Single substitutions in an antibody Fv modelled against a bacterial hydroxylase domain protein

The target was an aspartyl/asparaginyl beta-hydroxylase domain-containing protein from Alphaproteobacteria.

Target sequence (residues cited without a prefix): MDIGVPIRPLGEVDAKPLIDKVKSLDAEVWNSCDLRQKAYDVHSDTKSIVLLFARGWPNVRVEQYPGWPHLAREAVPLMADIIKKHYTDGGSIIRAMVANLVKGGTISEHYDAAPSFKYGHRIHVPLQTNDKVRFLIEGKRHIMKVGEAYEINNLKDHAVYNEGDEDRYHLVFDYVPPEVA

Starting Fv (heavy chain H: and light chain L:, each numbered sequentially): VH: EVQLVQSGAEVKKPGASVKVSCKASGYTLTDEWMHWVRQAPGQGLEWIGGIDPKDGDTKYRQKFQGRVTMTADTSTSTVYMELSSLRSEDTAVYYCARQEEDYTPDSDINAINVWGQGTLVTVSS VL: DVQVTQSPSSLSASVGDRVTITCRSSQSSKEKNEPASISWYLHKPGKAPQLLIYEEKNRASGVPDRFSGSGSGTDFTLTISSLQPEDFATYYCMQNVRYPLTFGQGTKVEIK

Predicted complex (target, then binder):
Amino acid sequence: MDIGVPIRPLGEVDAKPLIDKVKSLDAEVWNSCDLRQKAYDVHSDTKSIVLLFARGWPNVRVEQYPGWPHLAREAVPLMADIIKKHYTDGGSIIRAMVANLVKGGTISEHYDAAPSFKYGHRIHVPLQTNDKVRFLIEGKRHIMKVGEAYEINNLKDHAVYNEGDEDRYHLVFDYVPPEVA
Amino acid sequence: EVQLVQSGAEVKKPGASVKVSCKASGYTLTDEWMHWVRQAPGQGLEWIGGIDPKDGDTKYRQKFQGRVTMTADTSTSTVYMELSSLRSEDTAVYYCARQEEDYTPDSDINAINVWGQGTLVTVSS
Amino acid sequence: DVQVTQSPSSLSASVGDRVTITCRSSQSSKEKNEPASISWYLHKPGKAPQLLIYEEKNRASGVPDRFSGSGSGTDFTLTISSLQPEDFATYYCMQNVRYPLTFGQGTKVEIK
């Protein structure tokens, strides 16, 4: 959704349970829960553990994905708390994932154009990051901290460079409030 | 590489039915919607309908409702389109086409991007 | 139903020309944040349609840089910056805002 600013801080969140759970996961979970590894050549710098996904546009239905049994216990309370504090309750989380941008990896500049991104709020919760991650929105760097939540303007050009020596993990979810027709 | 391979050309009489197959490879059939599009001689492209192979849910263009049935066989990675009560106006090349959807942080795809080679169906008396 | 209308219906051009094809959506304004979902296809007789542009301006994999898409609201454009011999074809826009999916009537690009 275009929120009129590049990024909106949502304050501190209790991410510790999810951080600990994500760091405990085997590589097998990362390999079996990613959408792209079943459909594409995996030359991407990102892997995702997908919990919820909405597909079939223009007839969209939200489905639980293989990441759900691994992470939902920790992720759902976190997302629900953010929604209650900052948004109109009673809507739907249409996508949720834990995204890994591998060390040295890049997400090239793009904006999110699919119609469902125009209705939803895209929220990030850093779970592991470092000071050499450059998150750019409209060419300007924004710093995101572990234990805080942020809504990004994903309809604007954005890119991410992980120039650090550790993988970067974010919880990423899209929330559609009930007032959206 | 994702590929869609369709059954061969068919010649039918008016009032008959035709069933066209579309065999998918290079991806998991149940991950994406499959669409059917036709082109009659001298005409543009016309969407017929689509199917979600995961649960068999279908959407049909209204003019085909009651005459078209789309099904999926996940064990053979094959989608079928059956058109009944054929008329001469149903003479066309019929295409299956896969919709790709990917909304991860480094990808934004919603596209009908892989097409079968087409199946000519000729309806003549 | 959402209809899409292309202009022109046909055009004649030479290799190296810049070609512009437009697509206008009849999309209802009932929704306050009407999504756009316009794709462009190239189609040659005896071949399957080929996706060129999806979501208004994103080039499909393997599509040359001379193809670009633009537009917003109800008006969209496909541009070929320097027409090549292999680009003589019929071009279709398609909307995927809501069912039924609908194609424009086509624009035939012919050699001059």

All structures were computed, and each effect reported here rests on a prediction rather than a measurement.

In the first step, the predicted effect of H:D106F in CDR-H3 on binding was essentially null. The aspartate had hydrogen bonded to S44 and T46 and rested against I107. Phenylalanine gave up those bonds but packed against H43, T46, A99 and I107, which may have offset the loss. The starting design remained the running best.

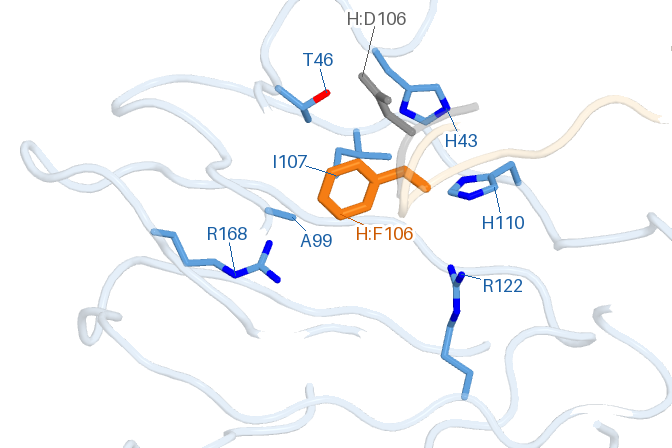
H:D106F is shown with H43, T46, A99 and I107, with the old side chain in gray, the new one in orange and target residues in blue. These views use one predicted model apiece and draw its polar contacts as dashes; the text counts only contacts that most of the models share.

According to the prediction, the H:D102Y variant bound the target better than the running best. This CDR-H3 aspartate had only grazed R36, whereas tyrosine lay against L35, R36, A39 and Y40. The large ring probably covered a partly nonpolar surface that the short acid had left unused. The change was carried forward.

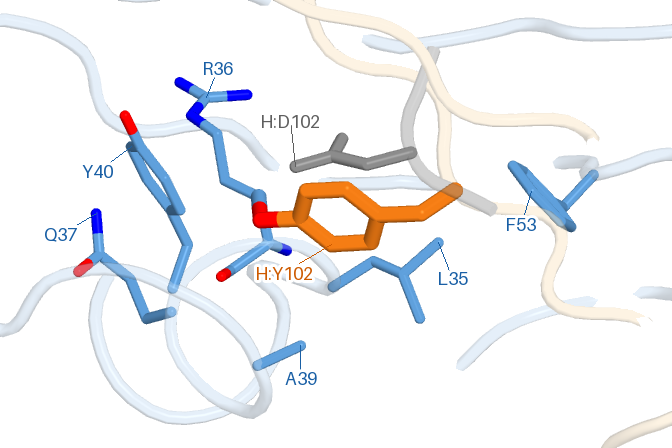
H:D102Y is shown with target residues L35, R36, A39 and Y40.

The H:Y103R change in CDR-H3 severely compromised predicted affinity. Tyrosine had packed against F53, R95, A114 and F117, and the arginine variant could not be placed reliably on the target. A positive charge plausibly fitted badly among aromatic rings and beside R95, although there was no dependable structure to support this.

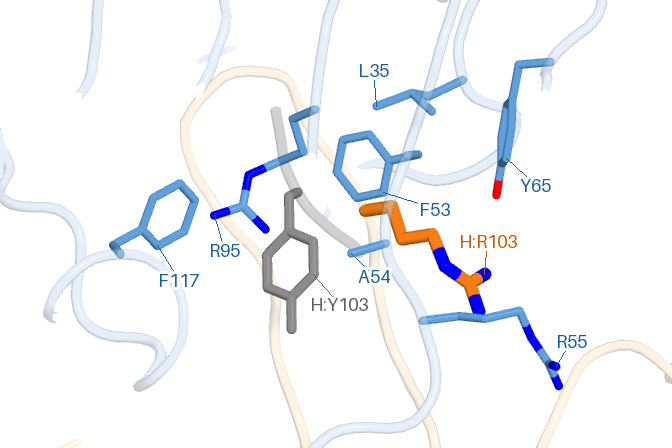
H:Y103R is shown with target residues F53, R95 and F117.

With H:T30Y in CDR-H1, the Fv ended up binding worse in the model. Threonine had lightly touched R55, and tyrosine found no stable partner. H:D31 gained a salt bridge to R36 but approached the like charge of E63, while packing of H:W33 on G56 and L:S37 on P115 was lost. The cost may therefore have been indirect.

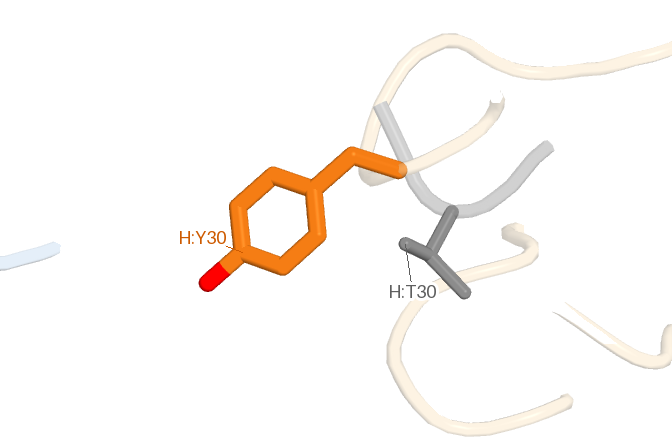
H:T30Y is shown with no target residue near enough to be drawn.

For H:Y103L in CDR-H3, the model expected binding to fall sharply. Leucine kept F53 and R95 as neighbors but exchanged A114 and F117 for V50 and M97. Although new salt bridges appeared elsewhere, the loop lost hydrogen bonds from H:P105 to H110 and from H:D108 to A114. A nonpolar side chain alone seemed insufficient to hold the loop in its previous arrangement.

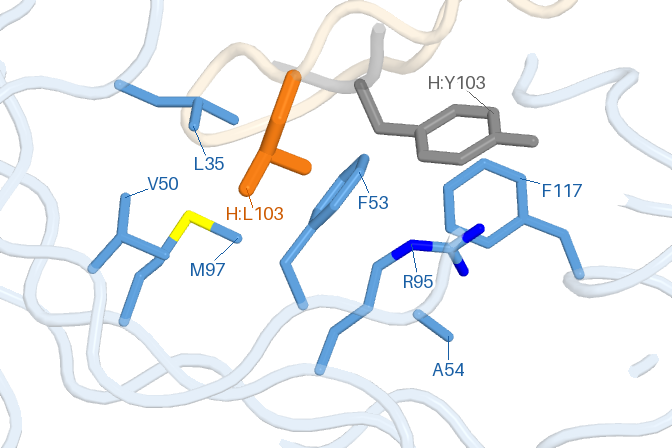
H:Y103L is shown with target residues V50, F53, R95 and M97.

Once H:Y103F was made, the modelled interaction was probably undermined. Like leucine, phenylalanine packed against V50, F53, R95 and M97, and the same loop hydrogen bonds disappeared, despite a new backbone bond to R36. This suggested, tentatively, that the tyrosine hydroxyl helped to position the ring. Tyrosine was retained.

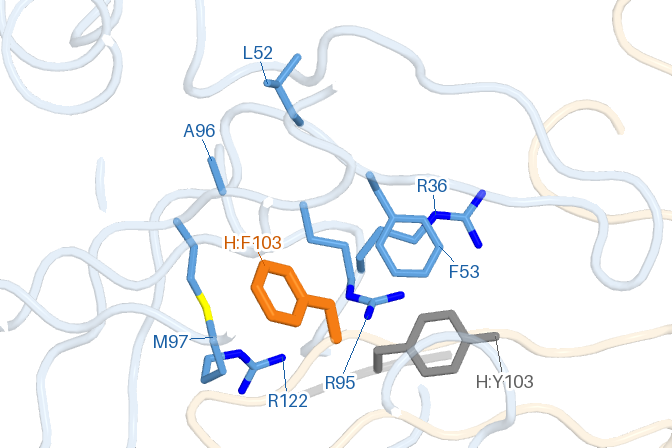
H:Y103F is shown with target residues R36, F53, R95 and M97.

The computed effect of L:E55V in CDR-L2 on binding was strongly unfavorable. Glutamate had lain against A113 and A114 in a target loop, and the variant yielded no trustworthy binding arrangement. The shorter, branched valine may have been unable to follow that loop, but the contacts did not explain so large a loss.

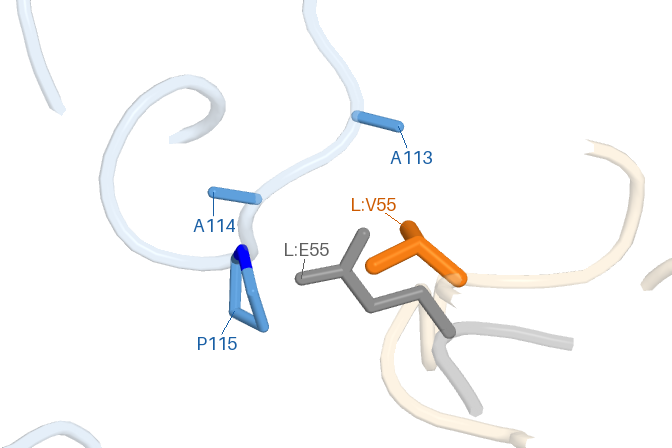
L:E55V is shown with target residues A113, A114 and P115.

The H:D55K variant was predicted to bind far worse than the running best. This CDR-H2 aspartate had formed a salt bridge with R61, and lysine put a positive charge beside the same arginine. The Fv shifted on the target, and the salt bridges around R55 and R61 rearranged. Turning an attraction into a repulsion was the likely cause.

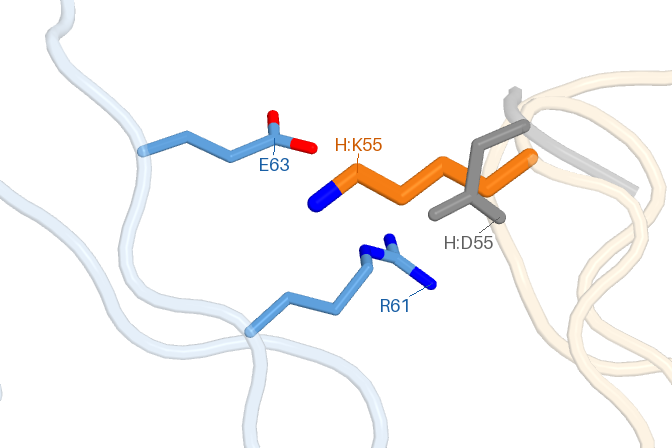
H:D55K is shown with target residues R61 and E63.

The L:N58K change in CDR-L2 boosted predicted affinity. Asparagine had scarcely reached A113, whereas lysine packed against Y111, and L:E55 gained a hydrogen bond to the A114 backbone. Lysine's long aliphatic stem can lie along an aromatic ring, so reach may have mattered more than charge. The change joined H:D102Y in the running best.

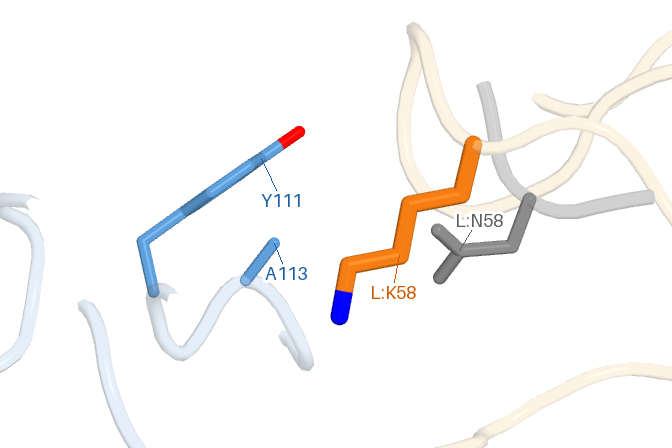
L:N58K is shown with target residues Y111 and A113.

As for H:E101N in CDR-H3, the Fv ended up with far weaker predicted binding. Glutamate had packed against R55 and G56 and hydrogen bonded to the backbone of G56 and W57. The shorter, neutral asparagine made only glancing contacts, and H:P105 and H:D106 lost contacts with M97 and S44, respectively. The glutamate thus appeared to anchor the loop.

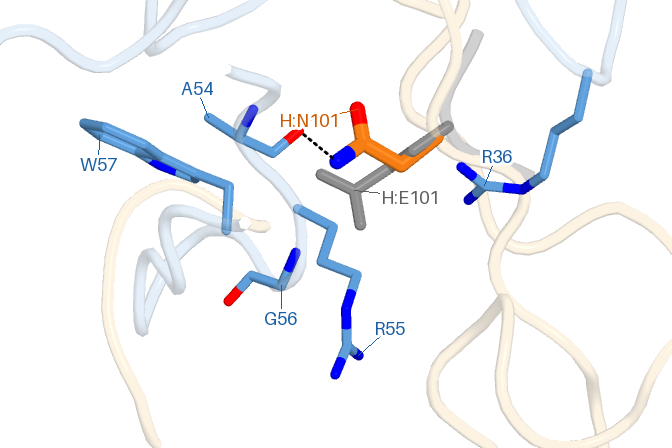
H:E101N is shown with target residues R55, G56 and W57.

For H:T104E in CDR-H3, binding was expected to hold. In the running best, threonine only brushed D41, and glutamate was similarly peripheral to R36 and H43. Packing elsewhere showed both gains and losses, consistent with a tolerant position. The change was not kept.

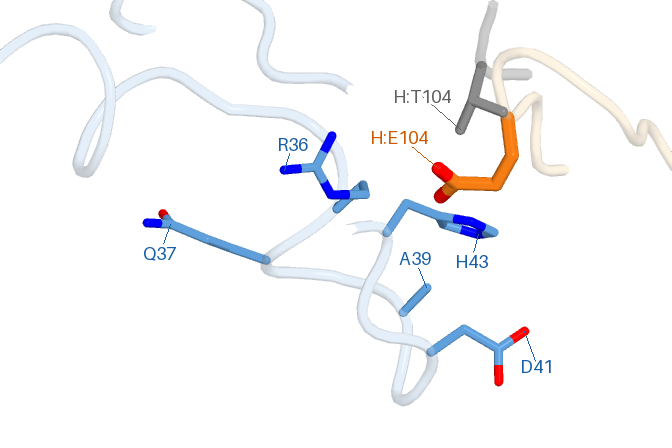
H:T104E is shown with target residues R36, D41 and H43.

Once H:D106Y was introduced in CDR-H3, the predicted interaction was weakened. Tyrosine packed against T46 and I107 and removed a like-charge approach to D41, but forfeited the hydrogen bond to S44. Because phenylalanine had been tolerated in the starting design, loss of that bond seemed an incomplete explanation. The added hydroxyl or the altered background may have prevented equally good compensating packing.

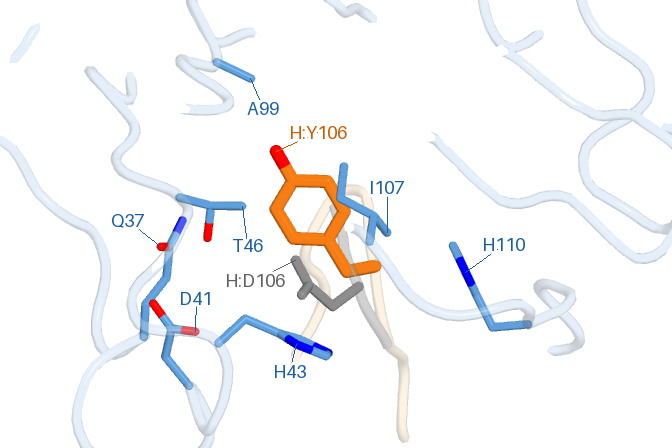
H:D106Y is shown with target residues D41, T46 and I107.

The modelled effect of H:Q99L, at the base of CDR-H3, on binding was highly unfavorable. Glutamine had hydrogen bonded to the W57 backbone, which a leucine side chain cannot do, and no reliable complex was obtained. As with H:E101N, the result pointed to a need for polar partners along this target loop.

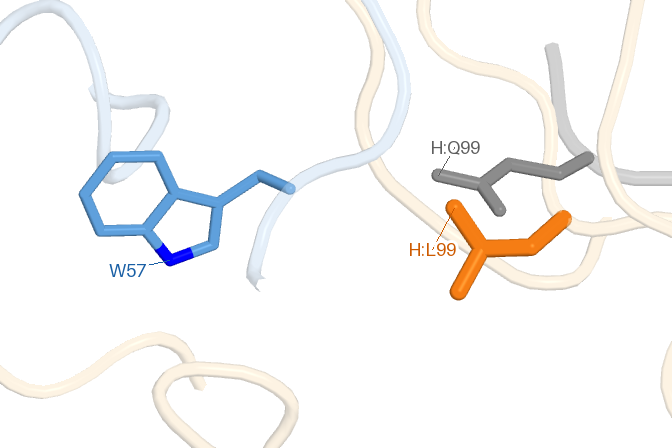
H:Q99L is shown with target residue W57.

According to the prediction, the H:K59Q variant bound about as well as the running best. The CDR-H2 lysine had rested against target N59, and glutamine kept only a faint contact there. That packing apparently contributed little, and lysine stayed in place.

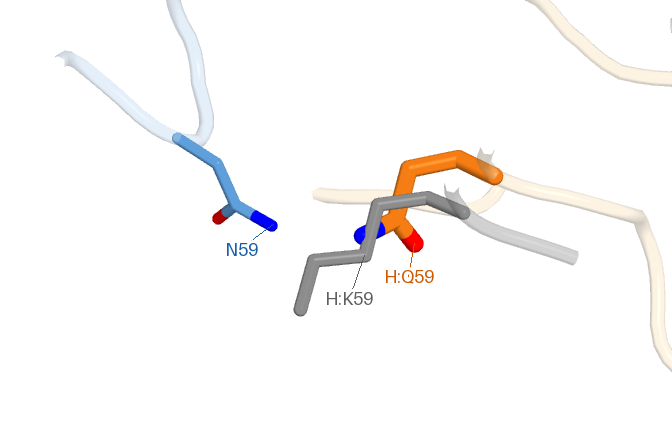
H:K59Q is shown with target residue N59.

The H:D31W change in CDR-H1 compromised computed affinity. Aspartate had made only marginal contact with R36 and R55. Tryptophan packed against both and formed a backbone hydrogen bond to R55, while H:T30 lost its own. The added packing did not pay, possibly because an acid better suited the neighboring arginines.

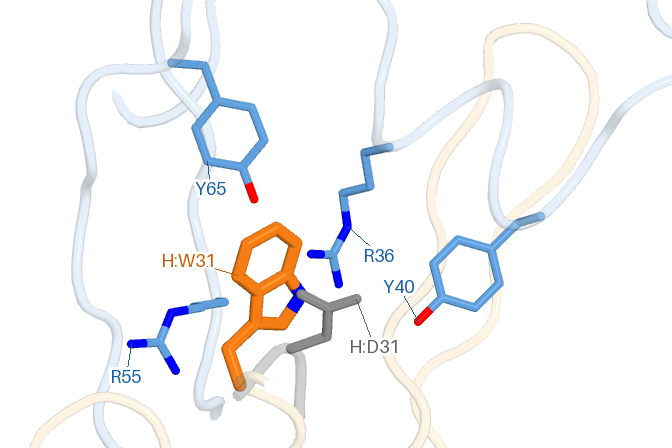
H:D31W is shown with target residues R36 and R55.

With H:P105E in CDR-H3, the Fv ended up binding better in the prediction. Proline had packed against T46 and M97. Glutamate preserved the backbone hydrogen bond to H110, packed against A99, I107 and H124, and formed a salt bridge with R168. Reaching a complementary charge among the target's strands probably accounted for the gain, and the change was kept.

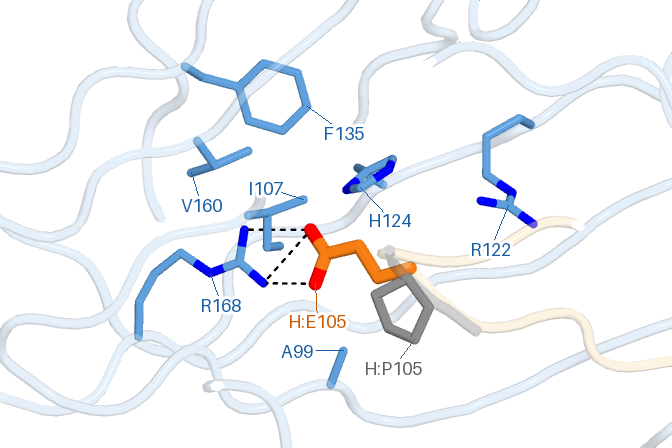
H:P105E is shown with target residues A99, I107, H124 and R168.

The best design overall was H:D102Y+H:P105E+L:N58K. It was predicted to bind far better than the starting Fv, and its interface was modelled with confidence.

Final sequence: VH: EVQLVQSGAEVKKPGASVKVSCKASGYTLTDEWMHWVRQAPGQGLEWIGGIDPKDGDTKYRQKFQGRVTMTADTSTSTVYMELSSLRSEDTAVYYCARQEEYYTEDSDINAINVWGQGTLVTVSS VL: DVQVTQSPSSLSASVGDRVTITCRSSQSSKEKNEPASISWYLHKPGKAPQLLIYEEKKRASGVPDRFSGSGSGTDFTLTISSLQPEDFATYYCMQNVRYPLTFGQGTKVEIK

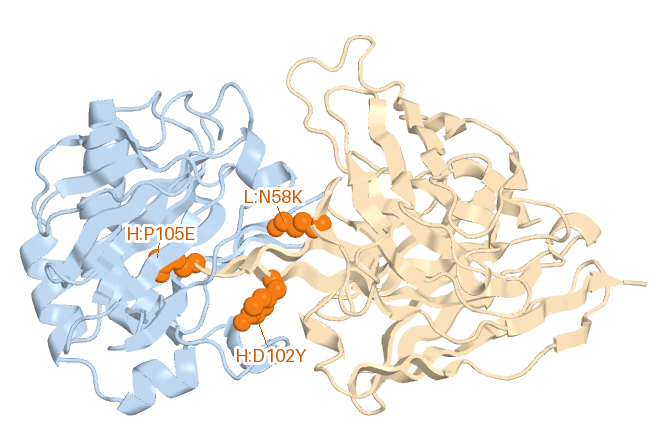
The whole final complex is shown with the target in pale blue, the Fv in pale orange and the side chains that differ from the start as orange spheres.

Taken together, the predictions favored an interface carried mainly by CDR-H3. They called for glutamine at H:99 and glutamate at H:101 to hydrogen bond to the backbone of the G56–W57 loop, and for tyrosine at H:103 against F53, R95 and F117. They also rewarded tyrosine at H:102 near L35 and glutamate at H:105 within reach of R168. Outside CDR-H3, they favored an acid at H:55 facing R61, glutamate at L:55 along A113 and A114, and the long side chain of lysine at L:58 against Y111.

The predictions disfavored positive charge at H:55 or H:103, removal of the polar groups that bonded to the G56–W57 backbone, leucine and probably phenylalanine at H:103, valine at L:55, and bulky aromatics at H:30 and H:31. Position H:106 accepted aspartate or phenylalanine but fared worse with tyrosine, while H:104 and H:59 each tolerated the polar replacement tried. Extra contact alone did not ensure better predicted binding, and the favored designs kept their anchors while adding side chains matched to the neighboring target surface.